The most distinctive residue at this site is an aspartate that lies beside a hydrophobic patch and offers its backbone to a binder strand. It belongs to the target, an ECF-subfamily RNA polymerase sigma-24 subunit from the Terrabacteria group.

Target sequence: MARARSGDRKAFSELVRRHQTAVYRVCYRVLGDPEDARDAVQEAFVRCFTKLGSFEGRSSFKTWMLRLAINVSLNERKARARPLPPELREPPADPSGPEDDLLRKEAAERVHRALRLLQPNHRAAVVLRDLEGMSHAEVAEVLGVPEATARSWAYRGRQRLKDLVT

Starting 69-residue minibinder: MRKIKLEPSDNTEKFIKIIKERYGDVIERIEKDDDSIHVYLKEDNTSESKDELFDIIFYEYLRFVKKND

The predicted pose of the binder on its target:
């Protein structure tokens, strides 16, 4: 961390390598498109490198990075219509799993489809709170809203998801 | 260690029993506090497998609370 703050590109590259999978996962769940998620991750790391000297250490580096990535992701979404998922209507390409594996994959796909139908702020709150395991205070910090708002968005998103997964 | 957080409900203990029975071979532990249920997966799962398993457990949770509302 300290070496990355001083502009050590090797130390910064190690931080990227350590965290990029988690950051991509969040961006993908919020944006719903692999290309948009990759672009958001790249932009987030550029902002992270530029702002690394101002990182105060109040939150973990991962939480701080997610804040940067989510801001990029939400701004991207406001700027254009939501694209259809690339794997929409994708047939089972590999039938080699047992029947229980097919049911599990179907369950996961239903969650992702339902998430795409949430309002973007509600989706981000549910992804961060429930799926990433953050506290409501951490979610509020990432989204830049009061904790009560983060709780409300996560609650509303969760209620909508219950209706959608039937 | 990665985890998901689920909101407690009137039937939280029943839900915990169900997922332990169904997914105990992949769950490291389950912790409960006043605000949430924390589900941790065993570290020998791949990152992609963990993502799928968390989605599945979240799906089970949503269906469980809907059925028992």
């Amino acid at each position: 961390m300290a070496r990355a703050r001083s502009g050590d590109r090797k130390a910064f590259s190690e931080l990227v390598r350590r965290h990029q999978t988690a950051v991509y996962r969040v961006c993908y769940r919020v944006l719903g498109d692999p290309e948009d998620a990759r672009d958001a991750v790249q932009e987030a790391f550029v902002r992270c490198f530029t702002k690394l000297g101002s990182f105060e250490g109040r939150s973990s580096f991962k939480t701080w990075m997610l804040r940067l990535a989510i801001n990029v992701s939400l701004n991207e979404r406001k700027a254009r219509a939501r694209p259809l998922p690339p794997e929409l209507r994708e047939p089972p390409a590999d039938p080699s799993g047992p029947e229980d594996d097919l049911l599990r994959k179907e369950a996961a796909e239903r969650v992702h489809r339902a998430l795409r139908l949430l309002q973007p702020n509600h989706r981000a709150a549910v992804v961060l709170r429930d799926l990433e395991g953050m506290s409501h205070a951490e979610v509020a910090e990432v989204l830049g809203v009061p904790e009560a708002t983060a709780r409300s968005w996560a609650y509303r998103g969760r209620q909508r998801l219950k209706d959608l997964v039937t | 260690m990665r985890k998901i957080k689920l909101e407690p409900s009137d039937n939280t203990e029943k839900f915990i029993k169900i997922i332990k029975e169904r997914y105990g071979d992949v769950i490291e532990r389950i912790e409960k506090d006043d605000d949430s249920i924390h589900v941790y997966l065993k570290e020998d799962n791949t990152s992609e497998s963990k993502d799928e398993l968390f989605d599945i457990i979240f799906y089970e949770y949503l269906r469980f609370v809907k059925k028992n509302d």

All structures and effects on binding here are computational predictions, not measurements. The binder's first strand meets that aspartate, target D130, while its second helix lies across the neighboring target helices. Each mutant is made from the baseline, the best design so far, and compared with it.

## K3L+Y59H

Binder K3 grazes target L131, E132 and G133, while Y59 rests against target A107, R110, V111 and V165. Introduced into this binder, K3L+Y59H is a large predicted setback for binding. The mutant cannot be placed reliably. Histidine may be too small and polar for this largely nonpolar patch, though K3L could share the blame.

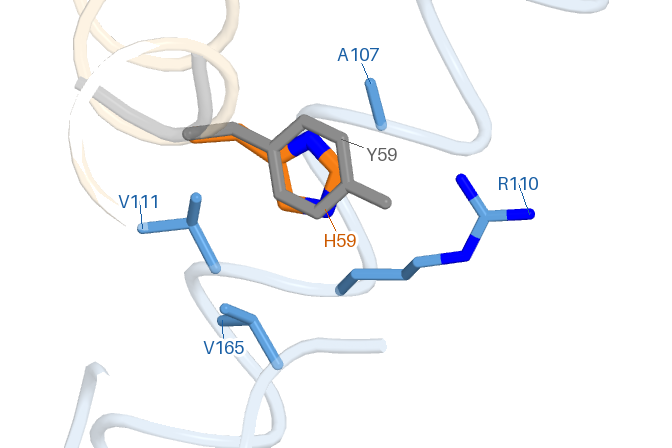
Y59H beside target A107, R110, V111 and V165, with the old side chain gray, the new one orange and target residues blue. Here and below, any dashes link polar atoms that lie close in one sampled model; the text follows the consensus of the predictions, so the two can differ.

## F58E+K66H

Binder F58 nestles among target V111, V126, D130, L131 and L161, and K66 brushes target K162, D163 and T166. The computed verdict on F58E+K66H is probably a much worse binder. No dependable pose emerges. A carboxylate among hydrophobic groups and next to an aspartate is the likelier cause, but it is not isolated here.

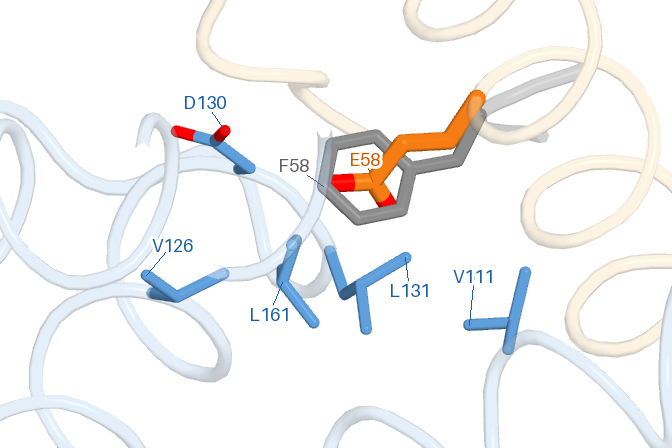
F58E, overlaid on the baseline pose, with target V111, V126, D130, L131 and L161.

## R2N+V65F

Binder R2 leans on target R25, close to the like charges of both R25 and R29, and V65 contacts target K162. With R2N+V65F in place, the binder is predicted to underperform the baseline. N2 has no steady partner and F65 only skims K162, although binder Y61 gains contact with target R158. Lost packing may outweigh any relief of charge repulsion.

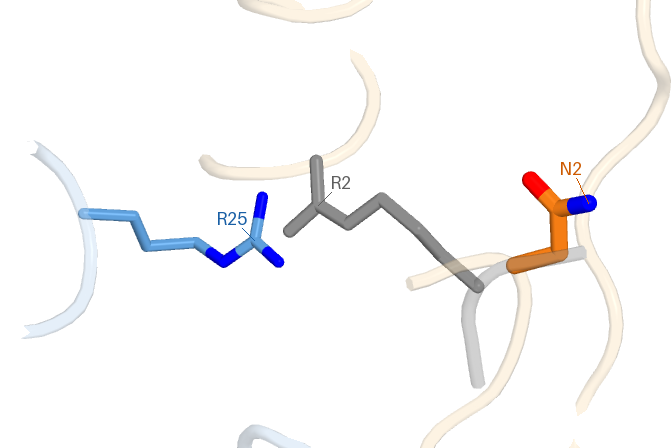
R2N beside target R25.

## K5W+Y61T

Binder K5 pairs backbone to backbone with target D130, hydrogen-bonds to and lies along target G133 and M134, and sits near the like charge of target R129. Y61 grazes target R158. K5W+Y61T renders the binder far less potent in the prediction. Its placement becomes uncertain. A rigid indole may fit poorly where a flexible chain follows the loop, though Y61T may contribute.

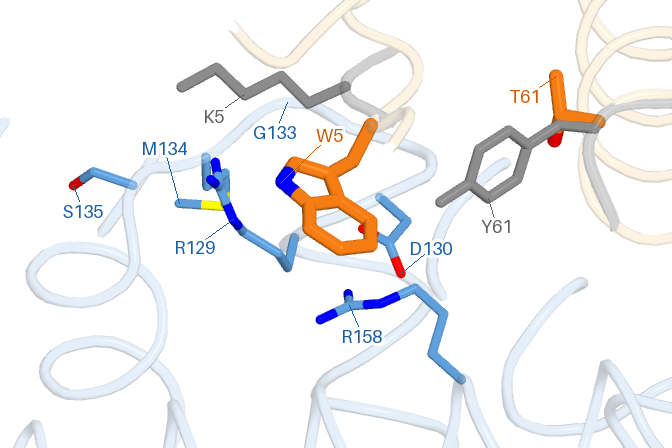
K5W and Y61T with target R129, D130, G133, M134, S135 and R158.

## E52F

Binder E52 makes only glancing contact with target R104, K105 and A108. Introduced alone, E52F is a predicted setback. F52 settles against all three, and binder R63 reaches target T166, so the contacts do not explain the decline. Losing an acid near two basic residues is one possible cost.

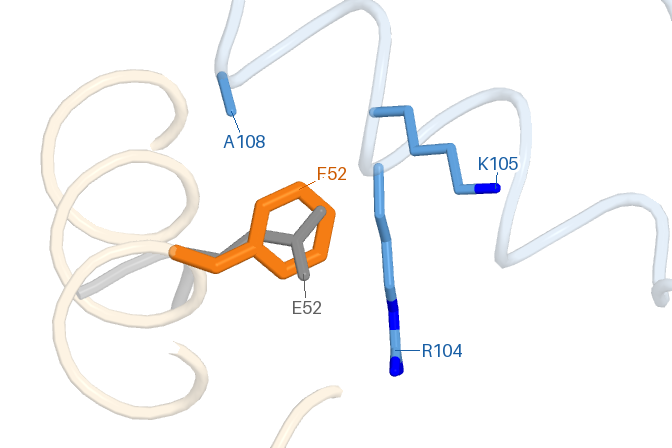
E52F beside target R104, K105 and A108.

## D51E

Binder D51 lies against target R25 and forms a salt bridge with it. By computation, D51E is probably a neutral change. E51 keeps those contacts and adds a salt bridge and a backbone hydrogen bond with target R29, while binder R2 bonds to the backbone of target L131. Either acid seems to satisfy these arginines, and the extra contacts bring no evident gain.

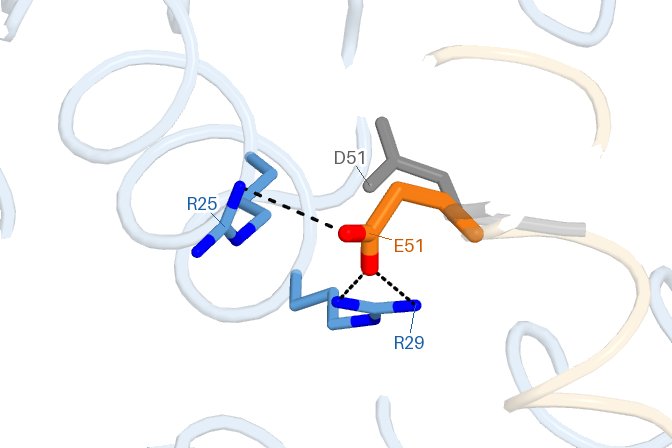
D51E beside target R25 and R29.

## Y23H+D51R

Binder Y23 brushes target R104, and D51 is the salt-bridge partner of target R25. With Y23H+D51R in place, the modelled binder falls far behind the baseline. It finds no convincing position. Reversing the charge beside target R25 and R29 plausibly turns attraction into repulsion, although the effect of Y23H cannot be separated.

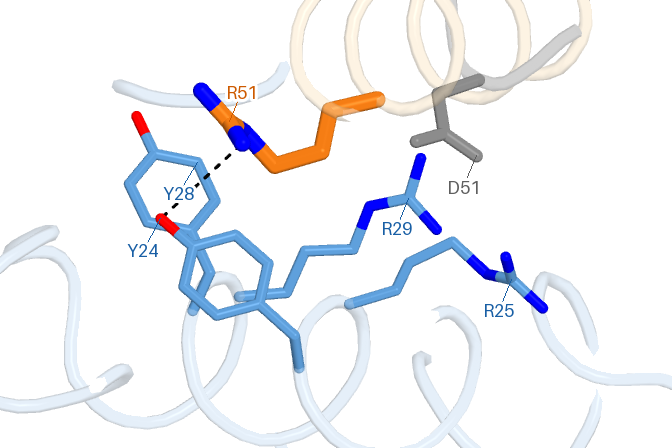
D51R with target Y24, R25, Y28 and R29.

## F58N

The ring of binder F58 contacts target V111, V126, D130, L131 and L161. F58N leaves the binder with much weaker predicted binding. Again there is no trustworthy pose, and this time a single mutation is responsible. Asparagine is uncharged, so losing the large hydrophobic ring appears sufficient to unsettle the interface.

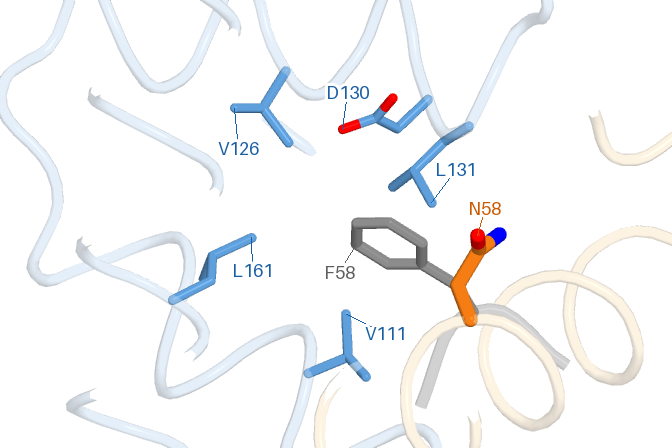
F58N among target V111, V126, D130, L131 and L161.

## E7I+L62F

Binder E7 forms salt bridges with target R129 and R158, and L62 sits against target L161, K162 and V165. Together, E7I+L62F is a predicted setback for binding. I7 still touches R158 but cannot form either bridge. F62 adds R158 to its contacts and binder R63 meets V165, while binder K5 loses packing with target M134 and Y59 with target A107. Both the missing charge and displacement by the larger ring are plausible causes.

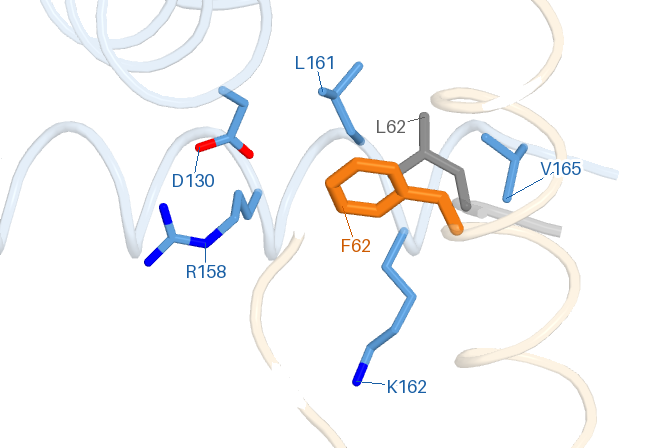
L62F with target D130, R158, L161, K162 and V165.

## D55E

Binder D55 has a salt bridge to target R29, a hydrogen bond to target H112 and contact with target A108. The prediction for D55E is probably no real change. E55 keeps the bridge and lies against R29, but gives up H112 and A108. This suggests that the charge pairing matters more than the acid's exact length.

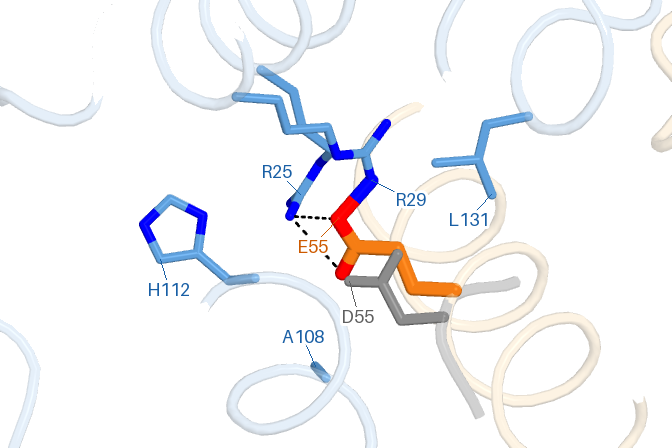
D55E with target R25, R29, A108, H112 and L131.

## K5R+S49E

Binder K5 holds the backbone of target D130 and runs along target G133 and M134, whereas S49 has no consistent target contact. With K5R+S49E in place, the binder is predicted to outbind the baseline. R5 keeps the backbone bonds to D130 and G133, loses the one to M134, and extends its packing to target R129 and S135. That broader fit may help despite the like charge of R129. E49 makes no steady contact, but an indirect contribution remains possible. Both mutations enter the baseline.

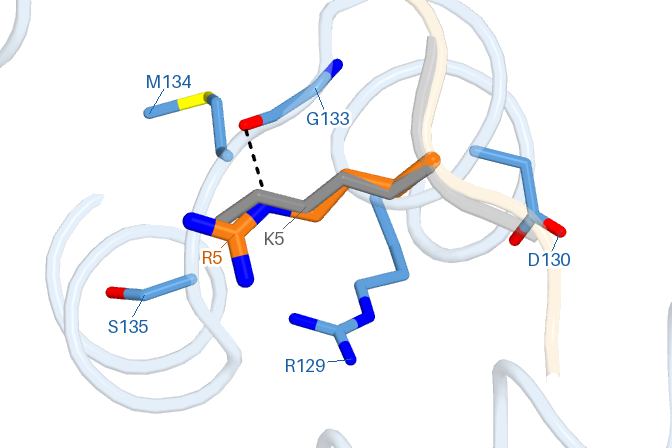
K5R along target R129, D130, G133, M134 and S135.

## I56G

Binder I56 rests on target R104. I56G renders the binder neither more nor less potent in the prediction. G56 only skims target R104, A107 and A108, but R104 gains a backbone hydrogen bond from binder R22, packing from Y23 and a salt bridge from D25. These may compensate for the missing side chain. The baseline keeps I56.

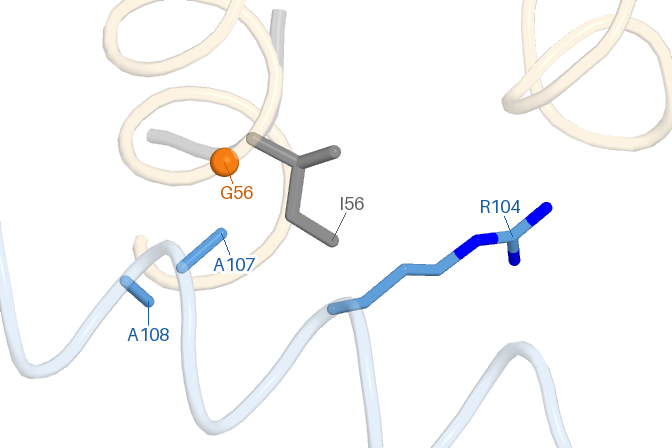
I56G near target R104, A107 and A108.

## K3I+E7D

Binder K3 now lies against target G133, and E7 bridges target R129 and R158. Introduced together, K3I+E7D is a large predicted setback. I3 has only faint contacts, and the shorter D7 bridges R158 alone. Binder R5 loses its backbone bond to target D130 and its packing with G133, and binder I4 leaves target L131. New contacts at target R104 and A108 do not make up for what looks like a loosened strand, which either mutation could cause.

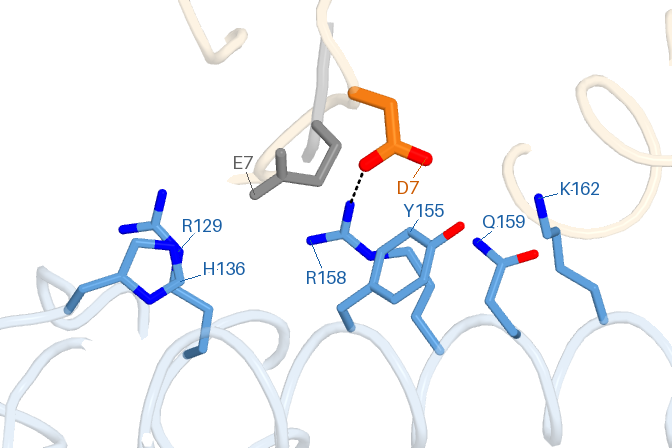
E7D with target R129, H136, Y155, R158, Q159 and K162.

## R5Y

Binder R5 spans target R129, G133, M134 and S135, with backbone bonds to D130 and G133. R5Y is computed to be probably a much worse binder. Y5 keeps the D130 backbone pairing and lies against R129 and D130, but abandons the G133 to S135 loop. Binder S36 also loses its hydrogen bond to R129. The backbone pairing is apparently not enough without a side chain that follows the loop.

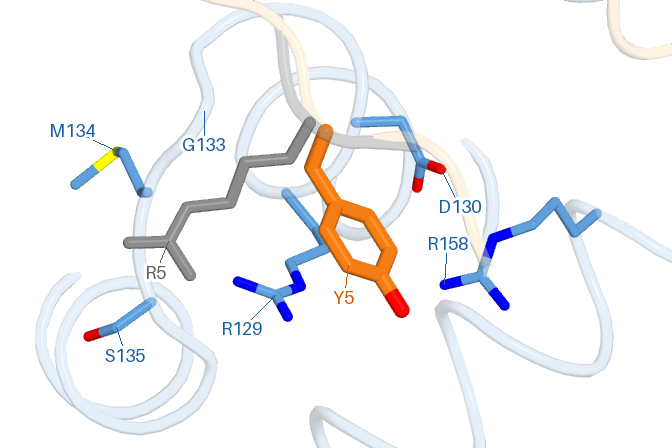
R5Y with target R129, D130, G133, M134, S135 and R158.

## E52D+Y59V

Binder E52 lightly touches target R104, K105 and A108, while Y59 covers target A107, R110, V111 and V165. With E52D+Y59V in place, the binder is expected to underperform the baseline. D52 remains marginal, and V59 reaches only V111. Binder L53 meets R104 and D55 meets V111, but binder R63 approaches the like charge of R110. Reduced coverage at 59 is the likelier cost, though it is not tested alone.

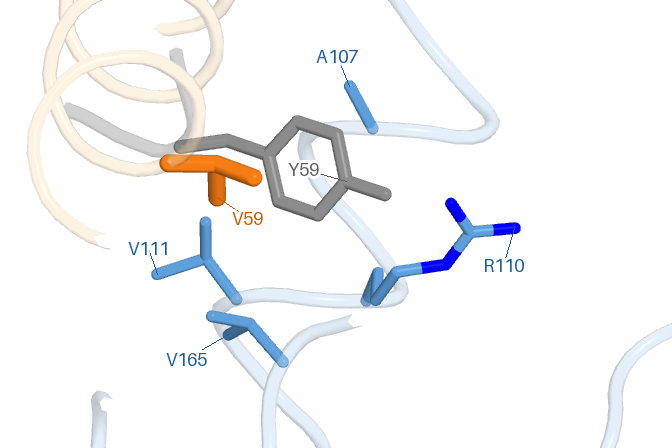
Y59V beside target A107, R110, V111 and V165.

## D55R+F58V

Binder D55 engages target R29, A108 and H112, and F58 contacts target V126, D130, L131 and L161. D55R+F58V makes the binder far less potent by prediction. No reliable arrangement is found. Arginine would face the positive R29, and valine, though hydrophobic, probably underfills the space left by the ring. Either might suffice.

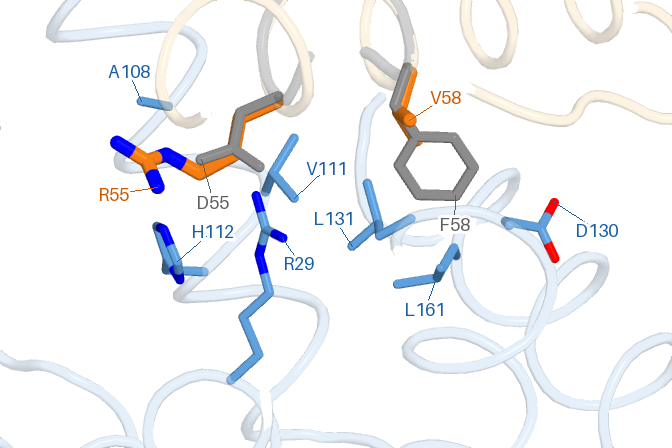
D55R and F58V, overlaid on the baseline pose, with target R29, A108, V111, H112, D130, L131 and L161.

## R5F

Binder R5 reaches from target R129 along the G133 to S135 loop. Introduced into this binder, R5F is a large predicted setback. F5 retains R129 and the backbone bond to target D130, but the loop contacts disappear, as does the bond from binder S36 to R129. The close parallel with tyrosine points to the aromatic ring as the poor fit, with or without a hydroxyl.

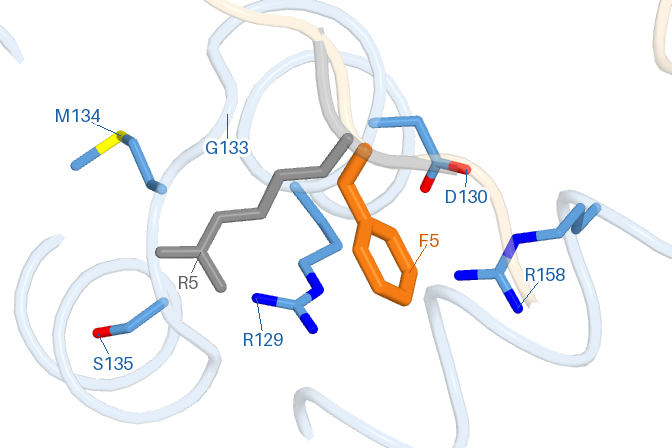
R5F with target R129, D130, G133, M134, S135 and R158.

## V65T

Binder V65 sits against target K162. The computed call on V65T is probably a better binder. T65 itself only grazes K162, but neighboring binder K66 now contacts target K162 and T166 and forms a salt bridge with D163. Threonine is about the size of valine but more polar, and may let this end of the helix settle differently. V65T joins the baseline.

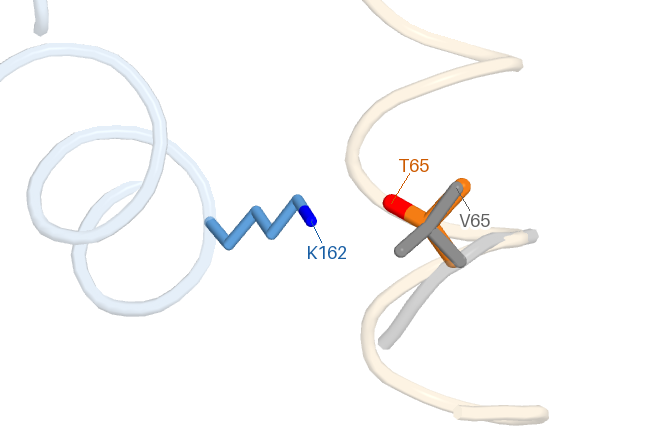
V65T beside target K162.

## I4M+E52F

Binder I4 contacts target L131, and E52 brushes target K105 and A108. With I4M+E52F in place, the binder is predicted to outbind the baseline. M4 lightly touches target D130, L131 and G133, F52 lies against target R104, K105 and A108, and binder R5 picks up packing with target M134 and S135. E52F alone was unfavorable on an earlier baseline, so the gain may come from M4, the pairing or the changed background. Both mutations are kept.

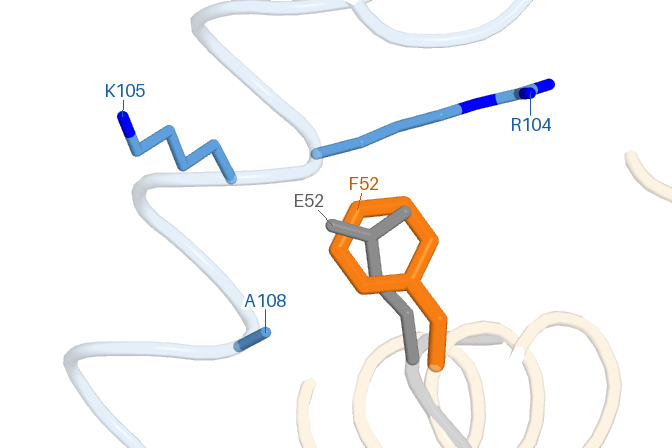
E52F with target R104, K105 and A108.

## What the target wants

The best design carries I4M+K5R+S49E+E52F+V65T. Its modelled interface is confident, and its predicted binding is far better than that of the start.

Final sequence: MRKMRLEPSDNTEKFIKIIKERYGDVIERIEKDDDSIHVYLKEDNTSEEKDFLFDIIFYEYLRFTKKND

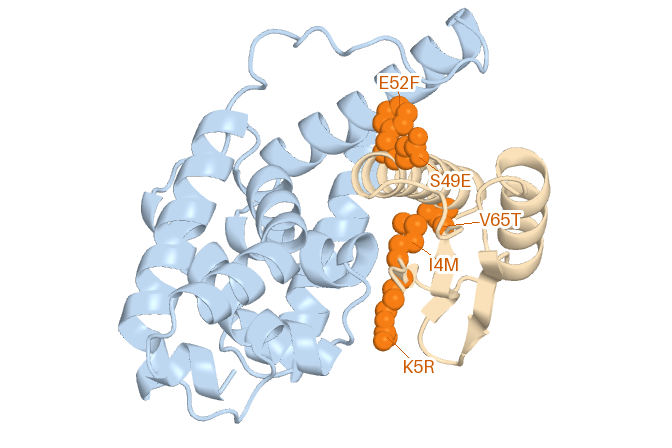
The final complex, with the target pale blue, the binder pale orange and side chains that differ from the start as orange spheres.

The predictions favor a hydrophobic core on the binder's second helix: F58 against target V126, D130, L131 and L161, Y59 across A107, R110, V111 and V165, and L62 against L161, K162 and V165. Every mutant that shrinks 58 or 59 fares worse, though only F58N is tested alone.

On the strand, they favor backbone pairing with target D130 and a long, flexible side chain with hydrogen-bond donors at binder position 5, such as arginine, to follow the G133 to S135 loop. Aromatic rings there are best avoided. Glutamate at 7, beside target R158, is worth keeping, although both replacements come with a second mutation and its salt bridges are absent from the final model, where binder D35 and S36 engage target R129.

Facing target R25 and R29, acids of either length suit binder positions 51 and 55, while both double mutants with arginine there do badly. At the edges, the predictions favor threonine at 65, with K66 reaching target D163. Position 56 tolerates losing its side chain, and phenylalanine at 52 is supported only alongside M4 in the later background.